Q: The target is 4-hydroxybenzoyl-CoA thioesterase from Bacillales: MEEYSFQVRWGDTDAAGIVYYPNFYKWMDEATHEYFKKIGFPSVELYEEQQIGLPLLEAKCQFKSPLRFEDQVVVKSKVNELHNKVFTIQHVFVKGERVIAEGYETRAWTSFKEKVKAQPIPGYIRQKMMPEIKTVES

The starting design is an 85-residue minibinder: GPPYVVNVLDEEATPDGNLYIYNATVRPADRGPEEAARVVVTVEFAPDNSLSFKFDFLEDEDDFRDDAFLYLVLFFLDRFLFRRR

Predicted structure:
């Protein structure tokens, strides 16, 4: 599980100082990029060196408690479904001990080299994405 | 300017306004309409206070960047919220 921390900015809120729903999707996207950075495969390097992107197929967020201007939030992310070419990453938004929202993104491992085509997730990356299924050093 | 052009061709809604299905095209702003990709976007607000987006591309995908899909989420979320007013 990897963490992405941010503070709610004024621009993230409506006139009442409550976070506007689209920002949760922006933050899930940022949390996914932070996840890949922290497991050793920054998204910019995947794209620029390997022409791999992670387009969304599905995104969902369940809103449980509002966020307000200047709230400190941690997004806890883990991959909970890992298929041949597709994965689902879960995001839990926490303010202190309170769960604010829970969501997921389903993304395809996609080559942008010449033709846009989903392709198998490499084994060495799959091992980093699901650390609870650790292979013994072999 | 905006990095993508989205053209909504059709939309269907449930009577309660909690499920929308959009037929649309999307293209990078620097390309012509003939290079637009067809996409079906499903937006659902569920009784558990969740909001979901699903993207179904009907044709071979163009060489879009990842940020195209975030742009689509924000575009259709804004449209969905407007329709519920």
């Amino acid at each position: 599980m990897e963490e992405y921390s941010f503070q709610v900015r004024w621009g993230d809120t409506d006139a009442a100082g409550i976070v506007y729903y689209p920002n949760f999707y922006k933050w899930m996207d940022e949390a996914t990029h932070e996840y890949f950075k922290k497991i050793g495969f920054p998204s910019v390097e995947l794209y620029e060196e390997q022409q791999i992107g992670l387009p969304l197929l599905e995104a969902k967020c369940q809103f449980k408690s509002p966020l307000r201007f200047e709230d400190q939030v941690v997004v806890k992310s883990k991959v909970n479904e890992l298929h041949n070419k597709v994965f689902t990453i879960q995001h839990v938004f926490v303010k202190g001990e309170r769960v604010i929202a829970e969501g997921y993104e389903t993304r395809a491992w996609t080559s942008f080299k010449e033709k846009v085509k989903a392709q198998p997730i490499p084994g060495y990356i799959r091992q980093k994405m699901m650390p609870e299924i650790k292979t013994v050093e072999s | 300017g905006p990095p993508y052009v989205v053209n909504v061709l059709d939309e269907e809604a449930t009577p309660d306004g909690n499920l929308y299905i959009y037929n649309a095209t999307v293209r990078p702003a620097d390309r012509g309409p003939e290079e637009a990709a067809r996409v079906v976007v499903t937006v659902e607000f569920a009784p558990d206070n969740s909001l979901s987006f699903k993207f179904d591309f009907l044709e071979d995908e163009d060489d879009f960047r990842d940020d195209a899909f975030l742009y689509l989420v924000l575009f259709f979320l804004d449209r969905f919220l407007f329709r519920r007013r």

Where does it sit?

A: One binder strand pairs with the target strand running from L57 to F63. A binder helix lies across target P22, Y25 and D29 and the loop from G53 to L56. All structures and effects on binding here are computed, not measured.

Q: Call the best design so far the parent. The first mutant has the binder edits E61->R and L70->E. Tighter, looser or the same?

A: Much looser, by prediction. In the parent, helix residue L70 rests against target D29, and loop residue E61 grazes target V116. The mutant cannot be placed reliably. Glutamate beside D29 could be repelled, but the pair leaves the blame unassigned.

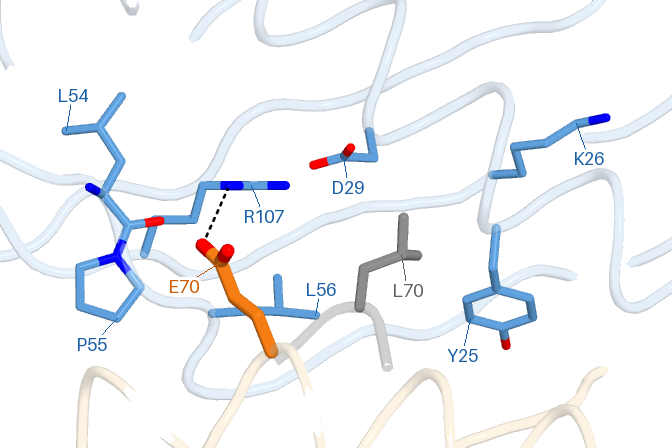
Binder L70->E, with the old side chain gray, the new one orange, and target residues including Y25, K26 and D29 blue. Here and below, any dashes link polar atoms that lie close in one sampled model; only those that persist from model to model count as bonds in the text.

Q: True or false: F53->R with E61->W favors binding.

A: False; it is predicted to disfavor binding strongly. Binder F53 lies against target Y25 and pairs its backbone with target A59, while the mutant has no dependable placement. A partly buried charge in this strand might be costly, though the loop tryptophan may also contribute.

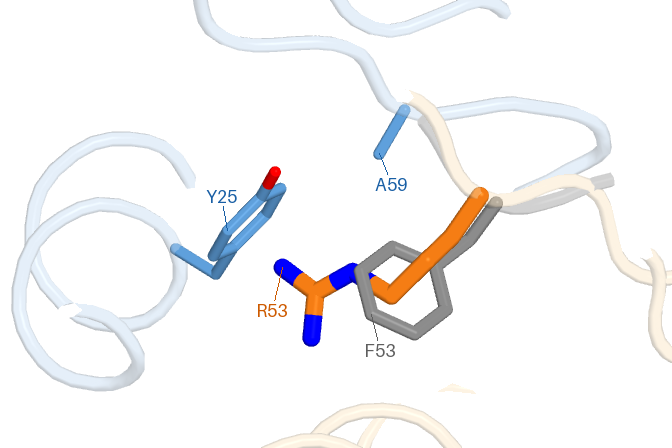
Binder F53->R, laid onto the parent's pose, with target Y25 and A59.

Q: Would swapping the parent for the L51->W mutant improve our hit?

A: No, a large predicted setback. The backbone of binder L51 hydrogen-bonds to target C61 and Y25, and with tryptophan no convincing complex emerges. The big ring probably lacks room where the strands meet.

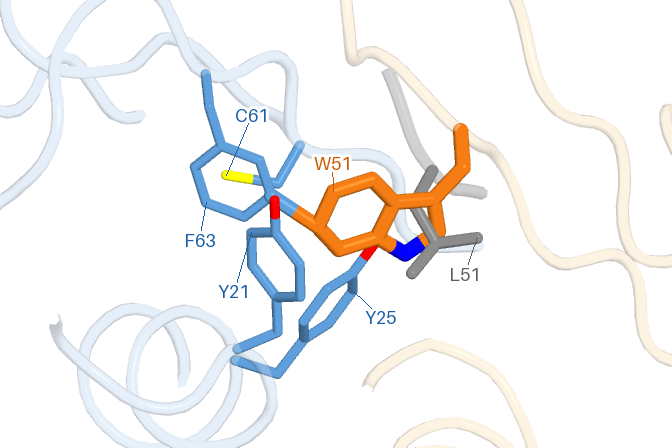
Binder L51->W with target Y21, Y25, C61 and F63.

Q: What is the verdict on F64->L?

A: Tighter, as modelled, so this becomes the parent. In the binder loop, F64 skims target F112 and V116, whereas leucine skims only F112. Binder D62 gains a hydrogen bond to the backbone of target V116, suggesting that the smaller side chain lets the loop settle better.

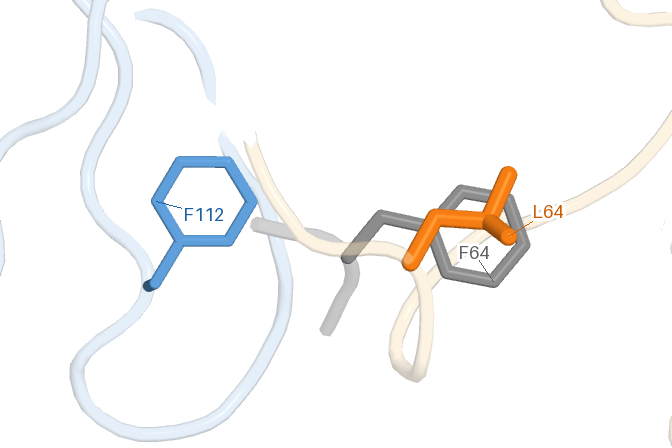
Binder F64->L with target F112.

Q: True or false: F69->V helps binding.

A: False; predicted binding is far weaker. On the binder helix, F69 contacts target P55, and valine contacts both P55 and L56, so the local contacts don't explain the drop. Elsewhere, binder D62 loses its bond to target V116 and binder L74 leaves target P22, which may reflect a wider shift.

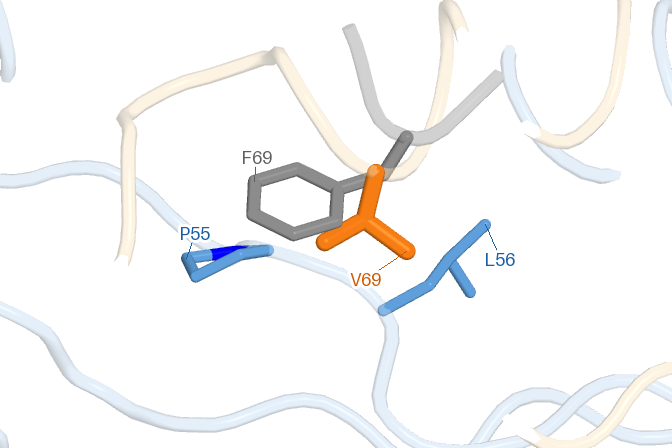
Binder F69->V with target P55 and L56.

Q: Would L77->R be an improvement?

A: No, a severe setback in the prediction. Binder L77 nestles among target Y21, P22 and Y25, and the arginine mutant finds no clear seat. Those rings offer a largely nonpolar surface, which likely suits leucine much better than a long, charged side chain.

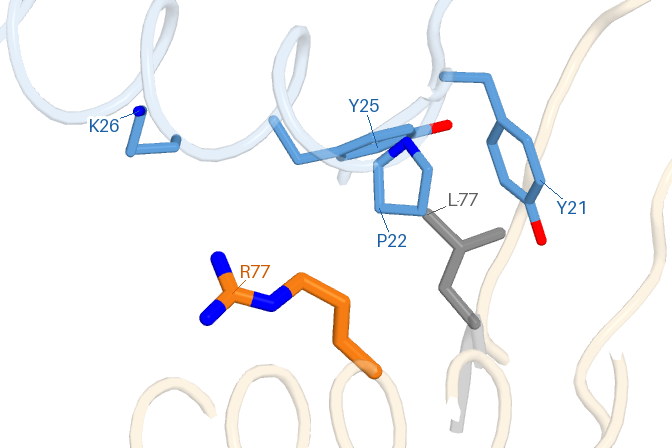
Binder L77->R with target Y21, P22, Y25 and K26.

Q: And L70->E alone: tighter, looser or the same?

A: Far looser, as computed. Leucine's contact with target D29 gives way to an uncertain placement of the whole binder, plausibly because two acids are pushed together. This edit could by itself account for the first mutant's result.

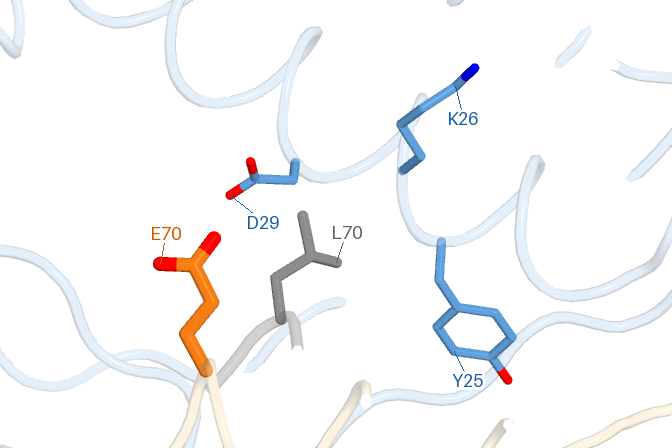
Binder L70->E with target Y25, K26 and D29.

Q: True or false: S52->W with L64->F favors binding.

A: False; the pair is expected to weaken it. On the binder strand, S52 touches target K60. Tryptophan keeps that contact and also meets target E58, forming a hydrogen bond. The restored binder F64 rests on target P55. Undoing the earlier leucine edit may explain the loss, but tryptophan's own effect is unresolved.

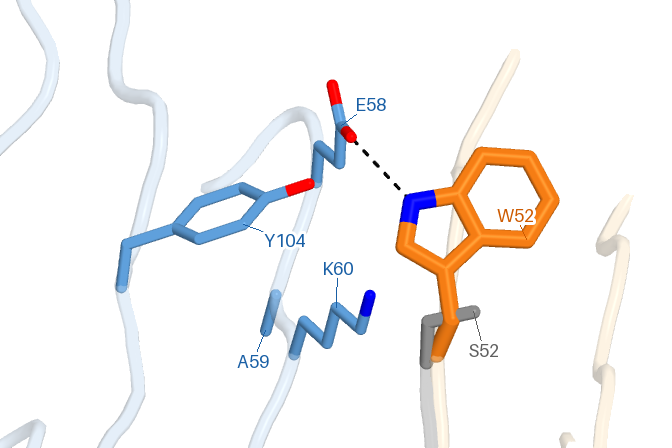
Binder S52->W with target E58, A59, K60 and Y104.

Q: Would trading the parent for F55->L improve matters?

A: Yes, a large predicted improvement, and it is carried forward. Binder position 55 keeps its backbone pairing with target L57 but gives up contact with target L56. Meanwhile binder L51 gains contact with target Y25, and binder D66 with target Y47 and F112. Removing the ring may let both strand and helix seat more closely.

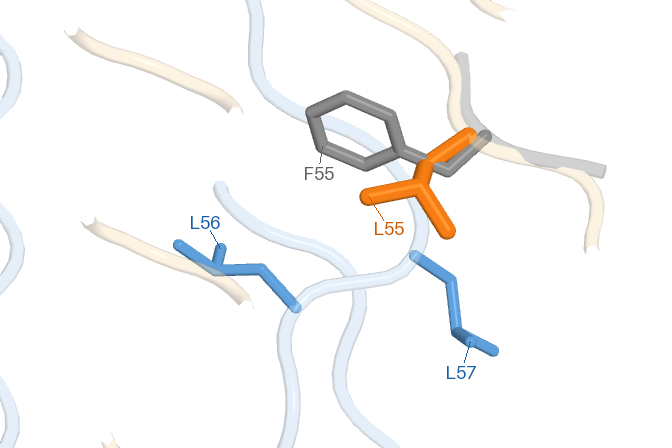
Binder F55->L with target L56 and L57.

Q: Your verdict on F53->V with D62->F?

A: Tighter by prediction, making this the new parent. Valine, a good strand former, preserves the backbone bond to target A59. In the binder loop, D62 touched target K115 and bonded to the backbone of target V116; phenylalanine lies against V116 and pairs with it backbone to backbone. Binder E61 shifts from target V116 to K115, and binder L51 reaches target Y21. Neither edit can be credited alone.

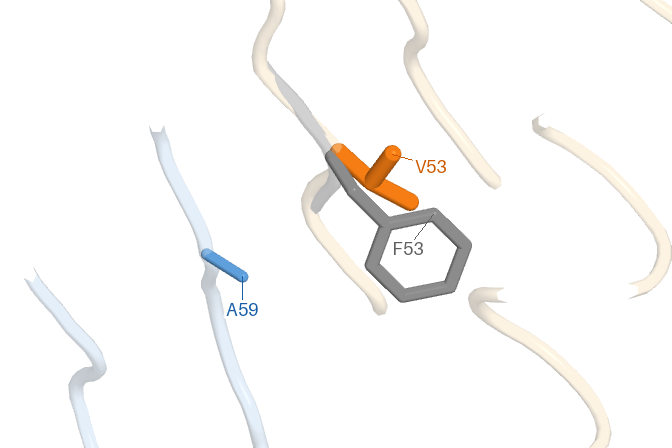
Binder F53->V with target A59.

Q: True or false: L51->D with L70->N strengthens binding.

A: False; modelled binding falls sharply. Binder D51 keeps the backbone bonds and adds a hydrogen bond to target Y25, but loses target Y21. Binder N70 stays against target D29 but loses target L56. Elsewhere, binder R85 gains contacts while binder S50 and F69 shed some. The likely cost is putting polar groups where leucines covered nonpolar surface, though each edit's share is unknown.

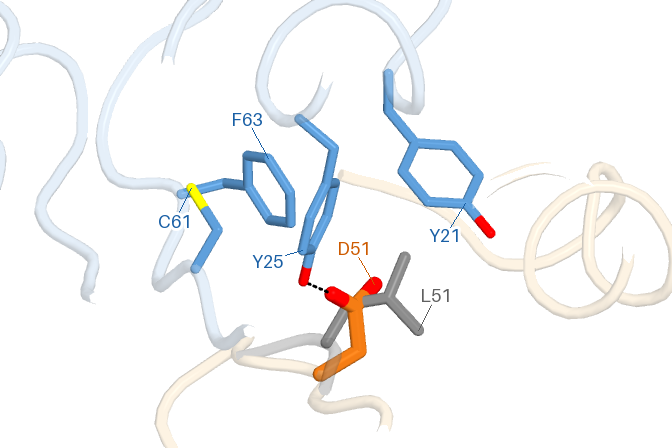
Binder L51->D with target Y21, Y25, C61 and F63.

Q: Would D66->P with F69->P give us a better hit?

A: No, it is predicted to be a lateral change, so the parent stays. Binder P66 loses aspartate's hydrogen bond to the target L54 backbone, keeps target G53 and F112, and adds Y47. Binder P69 keeps target P55 and L56 but loses F112. Proline is often tolerated near the start of a helix, which may apply here.

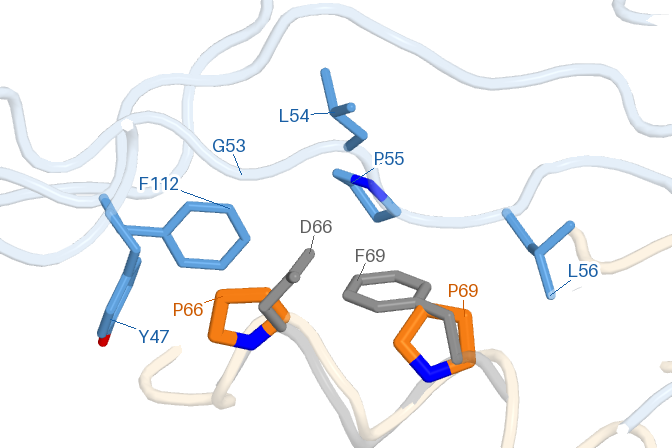
Binder D66->P and F69->P with target Y47, G53, L54, P55, L56 and F112.

Q: Tighter, looser or the same for R65->K?

A: About the same, as computed, and the edit is not kept. This binder loop arginine only brushes target F112, and lysine brushes target Y47 and F112. Both are long and positive, and neither appears to contribute much.

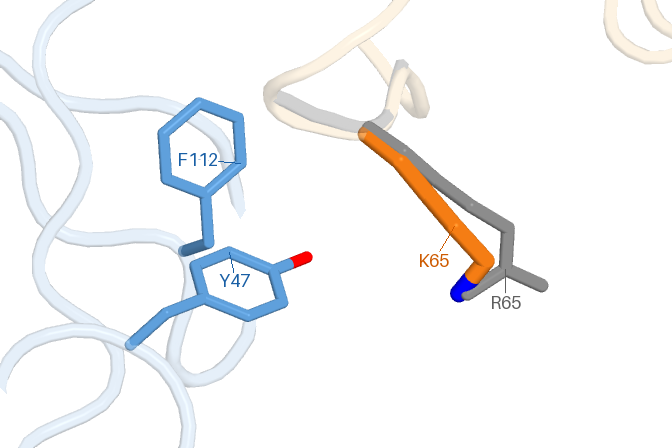
Binder R65->K with target Y47 and F112.

Q: True or false: V53->I favors binding.

A: False; predicted binding hardly changes, so valine stays. Isoleucine retains the backbone bond to target A59 and adds packing against it. Both branched side chains suit a strand, and the extra carbon apparently buys little.

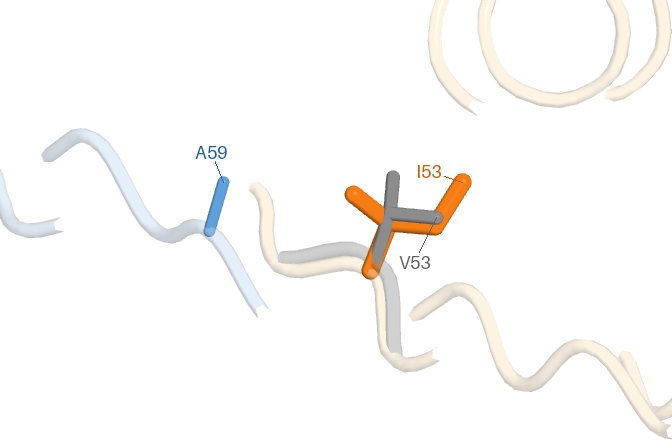
Binder V53->I with target A59.

Q: Would E61->D improve on the parent?

A: No, a sideways move by prediction, and it is set aside. Either acid in this binder loop touches target K115, so shortening the side chain seems to matter little.

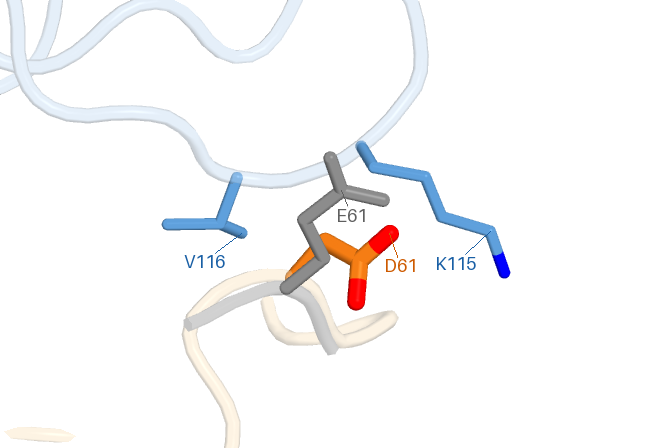
Binder E61->D with target K115 and V116.

Q: What is the call on F62->L with D78->G?

A: Much the same modelled binding, leaving the parent in place. Binder L62 keeps both the backbone bond and the packing with target V116. On the helix, binder D78 hydrogen-bonds to target Y20, which glycine scarcely reaches. Unless the edits offset each other, neither the ring nor the bond to Y20 seems essential.

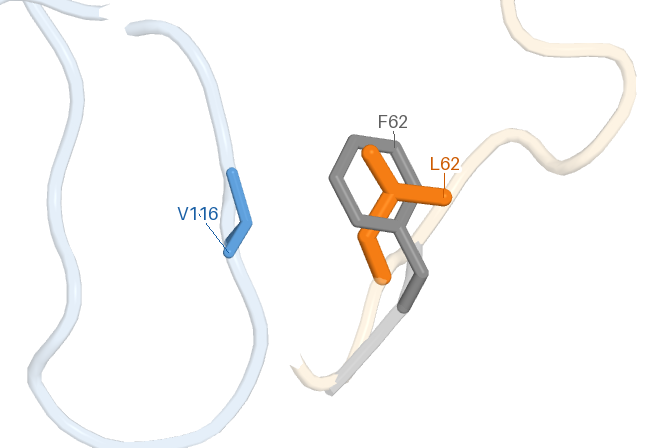
Binder F62->L with target V116.

Q: True or false: Y71->F helps binding.

A: False; binding is expected to be essentially unaffected, and tyrosine stays. Neither side chain at this binder helix position holds a consistent contact with the target. Binder E61 picks up target K117, without evident benefit.

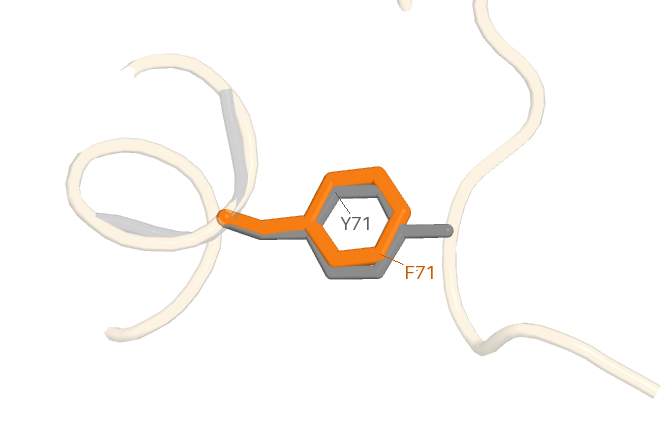
Binder Y71->F, with no target residue near enough to draw.

Q: Which design ranks best overall?

A: The one carrying F53->V, F55->L, D62->F and F64->L. It ranks far above the start, with a confidently predicted interface: GPPYVVNVLDEEATPDGNLYIYNATVRPADRGPEEAARVVVTVEFAPDNSLSVKLDFLEDEFDLRDDAFLYLVLFFLDRFLFRRR

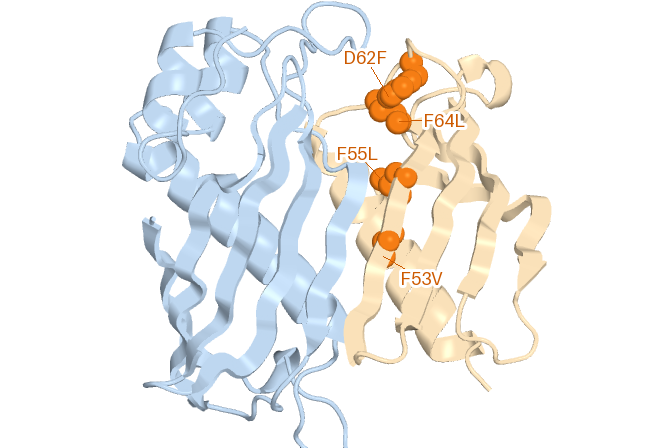
The final complex, with the target pale blue, the binder pale orange, and side chains that differ from the start as orange spheres.

Q: So what does this target want from a binder?

A: The predictions favor a strand whose positions 49, 51, 53 and 55 pair with the backbones of target F63, C61, A59 and L57. Moderate nonpolar side chains suit it: leucine at 51 and 55, and valine or isoleucine at 53. In the binder loop, they favor leucine at 64 and accept phenylalanine or leucine at 62, against target V116.

On the binder helix, they favor leucine at 70, by target D29 and L56, and at 77, by target P22 and Y25. Binder D66 and F69 cover the target loop, where a pair of prolines does about as well. Conservative edits at binder 61, 65 and 71 make little difference.

The predictions argue against tryptophan at binder 51, valine at 69, glutamate at 70 and arginine at 77. Arginine at 53, aspartate at 51 and asparagine at 70 are also suspect, though each appears only alongside another edit.